The target here is protein phosphatase 1 regulatory subunit pprA-like, from rosids, and its binding site sets a chemical problem. Greasy and aromatic side chains (valine, tyrosine, tryptophan) lie in a strip across strands, and acids crowd around them. A binder must cover the strip without wasting its contacts, and must also answer the negative charge. The binder is a nanobody, which reaches the site with three loops (CDR1, CDR2 and CDR3) and some of its framework. Everything said here about structure and binding comes from computation; nothing has been measured.

Target sequence: MQGCVALEELYLSHNGITKMEGLSSLVNLRVLDVSSNKLTSVDDIANLTQLEDLWLNDNQIQSLEGFAEAVAGSREKLTTIYLENNPCAKLPNYTAILREIFPNVQQVDSSVFS

Starting nanobody: DVQLVESGGGLVQPGGSLRLSCAASESLSSGYPMAWYRQGPGEQRELVAVIPGIGGTRYADSVKGRFTISRDNAKNMVYLLMSNLRPEDTAVYYCNRHARGPWGQGTQVTVSS

Here is the predicted structure of the unmutated complex.
């Protein structure tokens, strides 16, 4: 993947992935789908500044602690996030926390705000 | 700016079918996700289905098994085939580049006995 800096979309759903790695060089990614894996944390994407869609649903992410830092590069640009069906989605104020992390987000899971 | 025009809505009995169409003013085949959304009376707009440029489709739980999203890149069209319609499917349906404005006027679907 590191030689594919032009890549704008990456779909890795249903692959049994336990750790995000090898993504930091994909600086032109606009869509990243790592849904339906076995992730417990979000790693290796903090420098991605072009992300608009981030699909993390159906993983094992326990909390939103440290999540703002994990997605630091995309906080302003991200418009759509799927994070449902993770333990962290059961947190009080889950949606409000995500909207604080991503102030320009237009969709969290199935909910559209704009 | 891509212009999106929804059509194919109408009045239908419970259990019926409709096919919605989304016509784009320029090519959508360049690989970005497209989606159908709906907004019922007094409700927030919600996702119905997503078709990425590559990869698998995604559906809201409430429509799984009943709705099918597809695309025809040669015609710059995205479709939503709706089957076994229920009164709760009554809404204005919109297509969009995965919640990225602007929104079109939508097409009304009314499911009523």
């Amino acid at each position: 993947m590191q030689g594919c800096v032009a890549l704008e979309e990456l779909y890795l759903s249903h692959n049994g992935i336990t750790k995000m790695e090898g993504l930091s060089s994909l600086v032109n990614l606009r869509v990243l789908d790592v849904s339906s894996n076995k992730l417990t944390s979000v790693d290796d994407i903090a420098n991605l500044t072009q992300l608009e869609d981030l699909w993390l649903n159906d993983n094992q992410i326990q909390s939103l602690e440290g999540f703002a830092e994990a997605v630091a590069g995309s906080r302003e640009k991200l418009t759509t996030i799927y994070l449902e069906n993770n333990p962290c989605a059961k947190l009080p104020n889950y949606t409000a926390i995500l909207r604080e992390i991503f102030p320009n987000v237009q969709q969290v899971d199935s909910s559209v705000f704009s | 700016d891509v212009q999106l025009v929804e059509s194919g809505g109408g009045l239908v009995q419970p259990g019926g079918s409709l096919r919605l169409s989304c016509a784009a003013s320029e090519s959508l085949s360049s690989g970005y996700p497209m989606a159908w959304y709906r907004q019922g009376p007094g409700e927030q707009r919600e996702l119905v289905a997503v078709i990425p440029g590559i990869g698998g489709t995604r559906y809201a739980d409430s429509v799984k098994g009943r709705f099918t999203i597809s695309r025809d890149n040669a015609k710059n069209m995205v479709y939503l085939l709706m089957s076994n319609l229920r009164p709760e499917d009554t809404a204005v349906y919109y297509c969009n580049r995965h919640a990225r404005g602007p929104w079109g006027q939508g097409t009304q679907v009314t499911v009523s006995s």

Residues are numbered sequentially along each chain. At the start, the binder's P33 (CDR1) rests on the target's V31, P52 and I54 (CDR2) on Y11, and V50 on W55. H98 and R100 (CDR3) work around E52 and D53. Each variant below is built on the current lead, the best design so far.

For binding to the target, is the variant with R58I and H98R an upgrade or a downgrade? In CDR2, R58 lies against the target's Y82. In CDR3, H98 hydrogen-bonds to D53 and Y82 and also touches W55 and T80.

Result: A downgrade, by prediction, so the starting design remains the current lead. The model places neither new side chain with confidence. One plausible reason is that H98 was already well matched to its mixed polar and aromatic surroundings, but the two replacements cannot be separated.

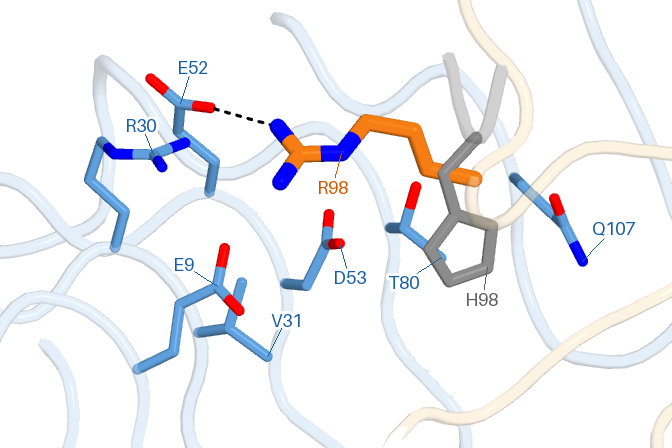
H98R, with the old side chain in gray, the new one in orange and target residues including D53 and T80 in blue. The close-ups each come from a single predicted structure, whose polar contacts are dashed; the description keeps to bonds found in a majority of the models.

What do I54H and R58W together do to affinity for the target? Both positions are in CDR2: I54 sits against the target's Y11, and R58 against Y82.

Result: They reduce it sharply, the model predicts, and the current lead stays. Neither new side chain settles into a reliable position. Histidine is more polar than isoleucine, which may suit the face of Y11 less well, though tryptophan at 58 could equally be to blame.

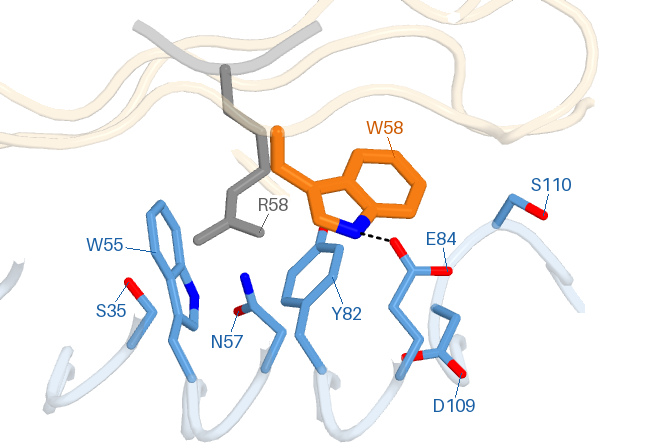
R58W, shown near the target's W55, N57, Y82 and E84.

Rate P33V as positive, negative or null for affinity. P33, in CDR1, touches the target's V31.

Result: Positive, most likely, and this variant becomes the current lead. V33 now meets W55 instead of V31. Other contacts disappear, including the backbone hydrogen bond from Y32 to E9 and V50's contact with W55. A greasy side chain against tryptophan is sensible chemistry, but the contacts alone don't account for the gain.

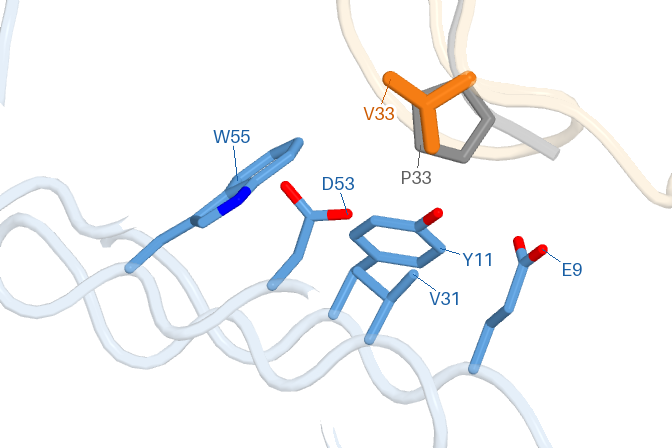
P33V, shown with the target's V31, D53 and W55.

If we swap in V33F and R58Y, does the binder hold onto the target any differently? V33 touches the target's W55. R58 now hydrogen-bonds to N57 as well as resting on Y82.

Result: Yes, it is predicted to lose much of its hold, and the current lead stays. The model is unsure where either aromatic ring goes. R58's hydrogen bond may be missed, but that is a guess, and neither replacement can be judged alone.

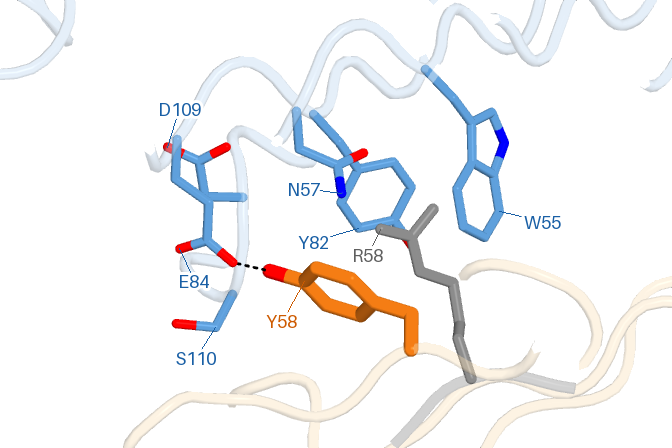
R58Y, shown with the target's N57, Y82 and E84.

Briefly: G31H with R58K, and binding? G31, in CDR1, only grazes the target's E9 and R30, while R58 has the N57 and Y82 contacts just described.

Result: Predicted to impair it; the current lead is unchanged. H31 finds no lasting partner. K58 keeps its positive charge but moves to S35 and W55, giving up N57 and Y82. That shift may be the cost, so charge alone may not replace arginine here.

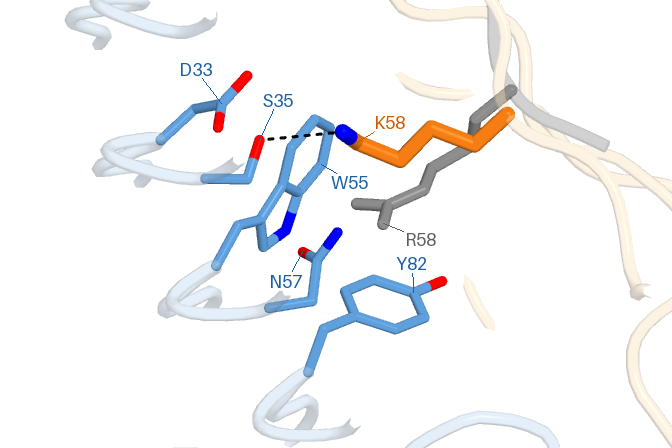
R58K, shown with the target's S35, W55, N57 and Y82.

Is the variant with G31A and R100L an upgrade or a downgrade? G31 still has only slight contact with E9 and R30. R100, in CDR3, forms a salt bridge with the target's E52.

Result: A steep downgrade, according to the model, and the current lead holds its place. Neither new side chain is placed with confidence. Leucine cannot carry the charge that paired with E52, which is a likely reason, though alanine's share is unknown.

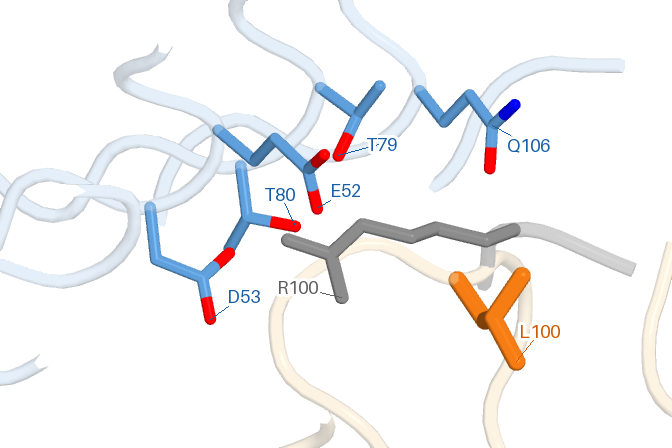
R100L, shown with the target's E52, D53 and Q106.

What does pairing Y32R with V33F do to affinity for the target? These neighbors are in CDR1. In the current lead Y32 has no lasting contact, and V33 touches W55.

Result: The pair raises it, by prediction, and this variant becomes the current lead. R32 forms a salt bridge with the target's E8 and lies against E9, despite sitting near the like-charged R30. F33 reaches Y11, V31, D53 and W55, and its backbone hydrogen-bonds to Y11. R97 also gains a salt bridge with E9, while H98 gives up W55 and T80. Positive charge beside acids and an aromatic ring among greasy residues probably both help, but their shares are not separated.

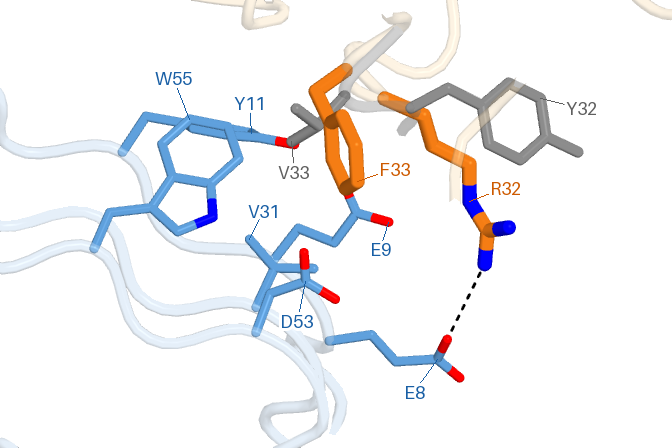
Y32R and V33F, with the old binder laid onto the new pose, near the target's E8, E9, Y11 and W55.

Rate R97K with R100K as positive, negative or null for affinity. Both are in CDR3: R97 forms a salt bridge with the target's E9, and R100 now rests on Q106.

Result: Strongly negative, most likely; the current lead stays. The positive charges survive, yet neither lysine is placed with confidence. Arginine's larger, flatter charged group may offer more to hold with, although the variant doesn't show which position matters more.

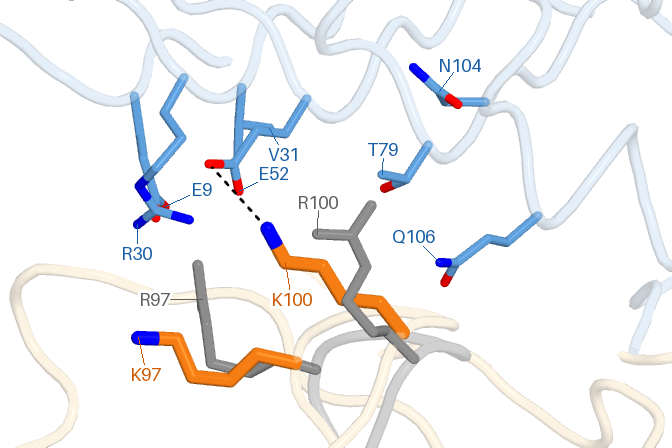
R97K and R100K, shown with the target's E9, E52 and Q106.

If we swap in G31I and P52S, does the binder hold on any differently? G31 just brushes the target's E9 and Y11. P52, in CDR2, lies against Y11 and W55.

Result: Yes, it is expected to hold less well, and the current lead remains. Neither I31 nor S52 keeps a lasting contact, and both F33's backbone hydrogen bond to Y11 and R97's salt bridge with E9 vanish. Small, polar serine is a poor substitute for proline against two aromatic residues, which may explain part of the loss.

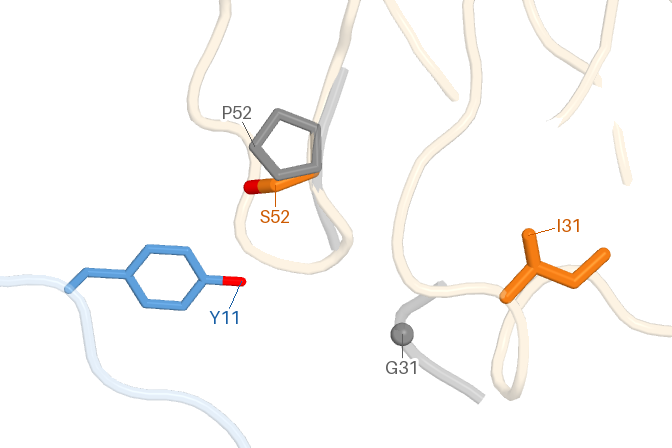
G31I and P52S, with the old binder laid onto the new pose, near the target's Y11.

Briefly: G53Y and binding? G53, in CDR2, has only marginal contact with the target's Y11.

Result: Predicted to impair it, so the current lead stays. Y53 does no more than glycine did, with the same faint contact with Y11. A large ring has been added without gaining a partner; beyond that, the contacts don't explain the drop.

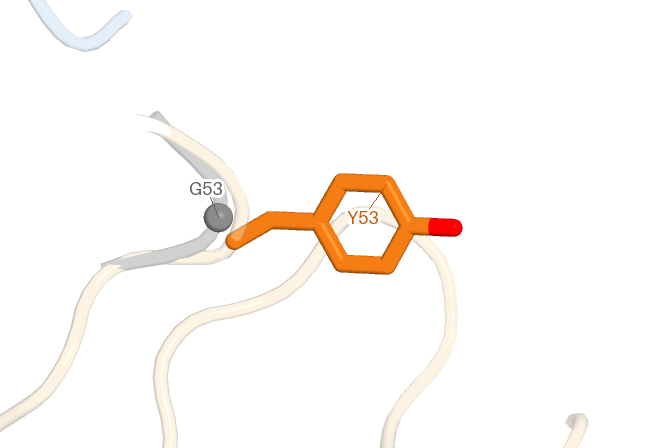
G53Y, at a spot where no target residue is close enough to be drawn.

Is the variant with G31I and R58Y an upgrade or a downgrade? G31 brushes E9 and Y11, and R58 now has little more than a light touch on the target's N57.

Result: A severe downgrade, the model suggests, and the current lead is kept. Neither side chain has a dependable position. Isoleucine's bulk may disturb CDR1, but this variant alone can't show that.

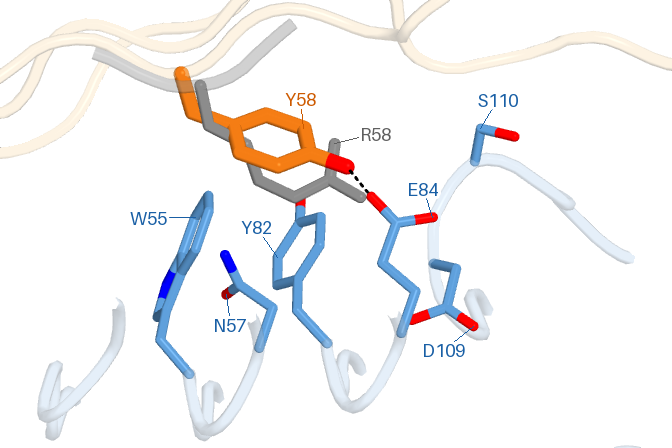
R58Y alongside G31I, shown with the target's N57, Y82 and E84.

What do G31A and R58Y together do to affinity for the target? The old residues are the same two, with the same slight contacts: G31 with E9 and Y11, R58 with N57.

Result: They raise it, by prediction, and this variant becomes the current lead. Y58 now lies against N57, Y82 and E84 and hydrogen-bonds to E84. A31's backbone hydrogen-bonds to Y11, V50 reaches Y82, and G56's backbone bonds to S13. Tyrosine can offer both a ring to Y82 and a hydroxyl to E84. Since the preceding variant differs only at 31, alanine is predicted to suit that position far better than isoleucine when Y58 is present.

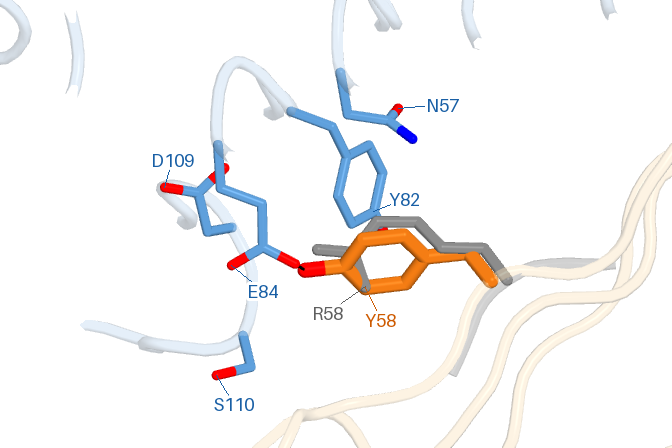
R58Y alongside G31A, shown with the target's N57, Y82 and E84.

Rate G56Y with T57A as positive, negative or null for affinity. Both are in CDR2. G56's backbone hydrogen-bonds to the target's S13, and T57 has no lasting contact.

Result: Positive, most likely, and this variant becomes the current lead. Y56 exchanges the S13 bond for contact with H14, while A57 still touches nothing steadily. A ring beside histidine is a reasonable source of the gain, though T57A may contribute too.

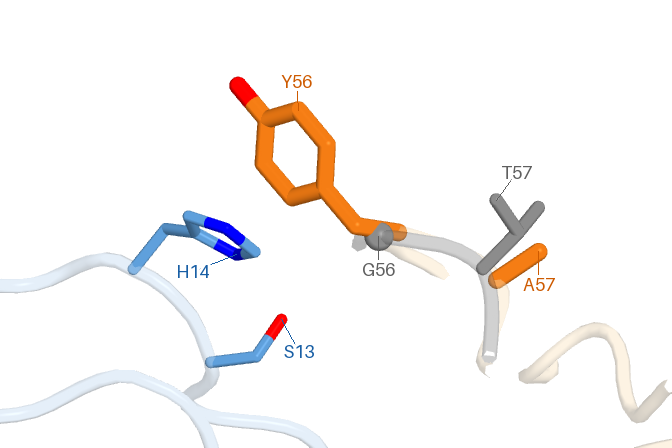
G56Y and T57A, shown with the target's S13 and H14.

If we swap in R32Y and A99Y, does the binder hold onto the target any differently? R32 lies against the target's E9, and A99, in CDR3, against V112.

Result: Yes, it is predicted to lose its hold badly; the current lead stays. Y32 keeps only a backbone hydrogen bond to E9, and Y99 turns to T79. F33 loses Y11, and R100 loses Q106. Removing a positive charge next to acids probably hurts, but the bulk added at 99 may matter as much.

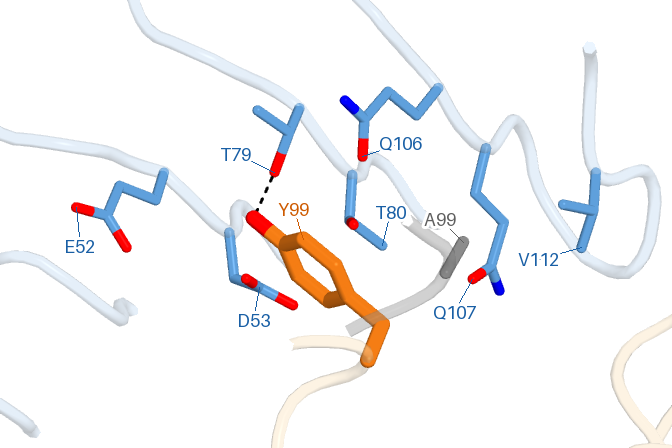
A99Y, shown with the target's T79, Q106 and V112.

Briefly: F33Y with V50A, and binding? F33 touches Y11, V31, D53 and W55 and has a backbone hydrogen bond to Y11. V50, in CDR2, touches W55 and Y82.

Result: Predicted to impair it heavily, leaving the current lead in place. Y33 keeps only W55, and so does the smaller A50. R97's salt bridge with E9 is lost as well. The added hydroxyl may sit poorly in a greasy setting, and alanine simply covers less.

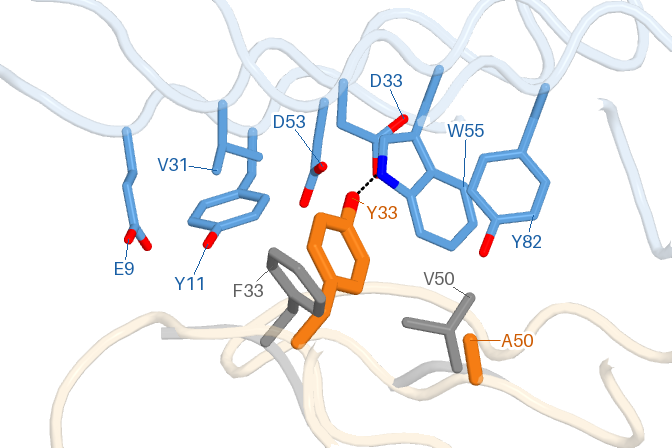
F33Y and V50A, shown with the target's Y11, V31, W55 and Y82.

Is the variant with F33K and P52L an upgrade or a downgrade? F33 has the contacts just listed, and P52 lies against Y11 and W55.

Result: A large downgrade, by prediction, and the current lead stays. K33 gains a salt bridge with D53 but gives up Y11, V31 and W55. L52 keeps both of its partners. This suggests that one charge pair doesn't repay the lost aromatic contact, though leucine can't be cleared.

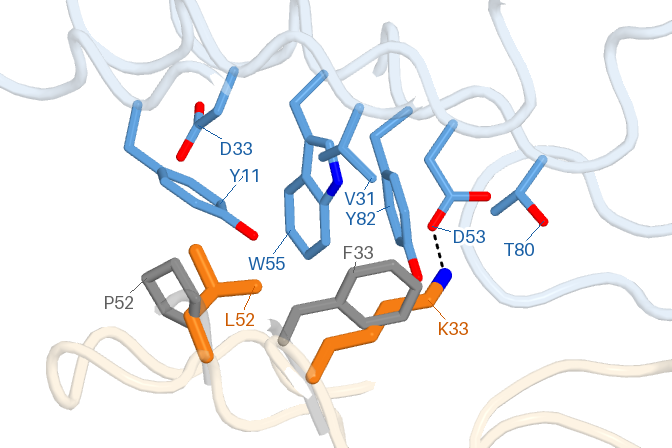
F33K and P52L, shown with the target's Y11, D53 and W55.

What does Y56F with Y59M do to affinity for the target? Y56 rests on the target's H14, and Y59, also in CDR2, is only marginally in contact with E84.

Result: It reduces it greatly, the model predicts, so the current lead stands. F56 still touches H14, M59 has no steady partner, and the framework's Q44 loses its hydrogen bond to S114. Losing two hydroxyls may matter, but these contacts don't explain so large a fall.

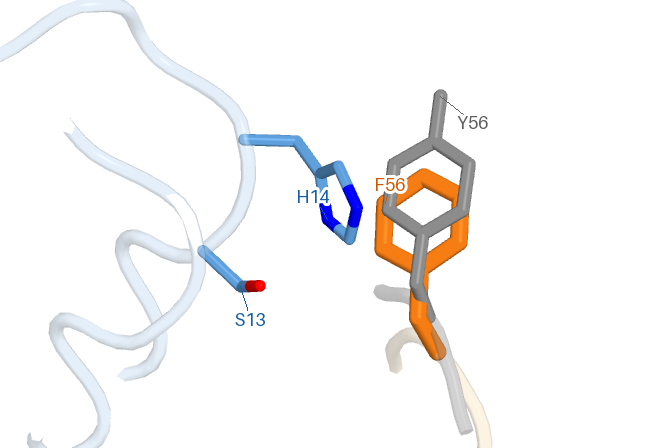
Y56F, shown with the target's S13 and H14.

The overall best is therefore the variant that brought in G56Y and T57A, on top of G31A, Y32R, V33F and R58Y. It is predicted to bind far better than the starting design, with a confidently modelled interface.

Final nanobody: DVQLVESGGGLVQPGGSLRLSCAASESLSSARFMAWYRQGPGEQRELVAVIPGIGYAYYADSVKGRFTISRDNAKNMVYLLMSNLRPEDTAVYYCNRHARGPWGQGTQVTVSS

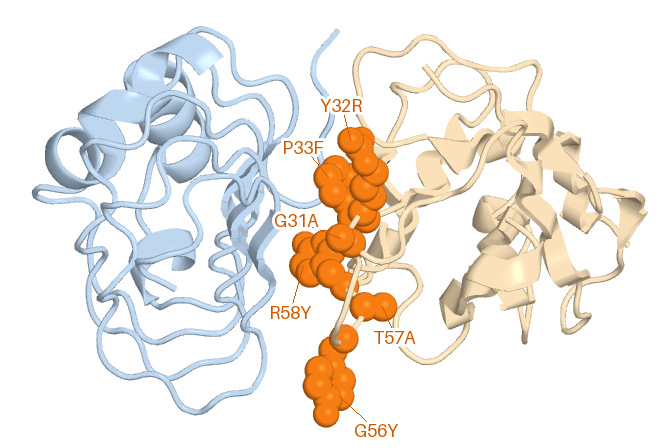
The whole final complex, with the target in pale blue, the binder in pale orange and the side chains that differ from the start as orange spheres.

What does this target want from a binder? The predictions favor a greasy aromatic at 33, where phenylalanine spans Y11, V31, D53 and W55. Tyrosine and lysine fared badly there, each alongside a second replacement, and phenylalanine itself did well only when R32 came with it. Around that center, V50 and P52 cover W55 and its aromatic neighbors, and every variant that altered them lost ground, always in company.

Positive charge is favored beside the target's acids: arginine at 32 near E8 and E9, and at 97 facing E9. Arginine at 97 and 100 also looks preferable to lysine, though the two were only changed together. At 58, tyrosine works in the final setting, next to A31, but failed in two others, so its value depends on its neighbors. Tyrosine at 56 suits H14.

The predictions advise against bulk at 31, where alanine is preferred to isoleucine beside Y58, and against a large ring at 53, which finds no partner. They also warn against trading broad aromatic contact for a single charge pair.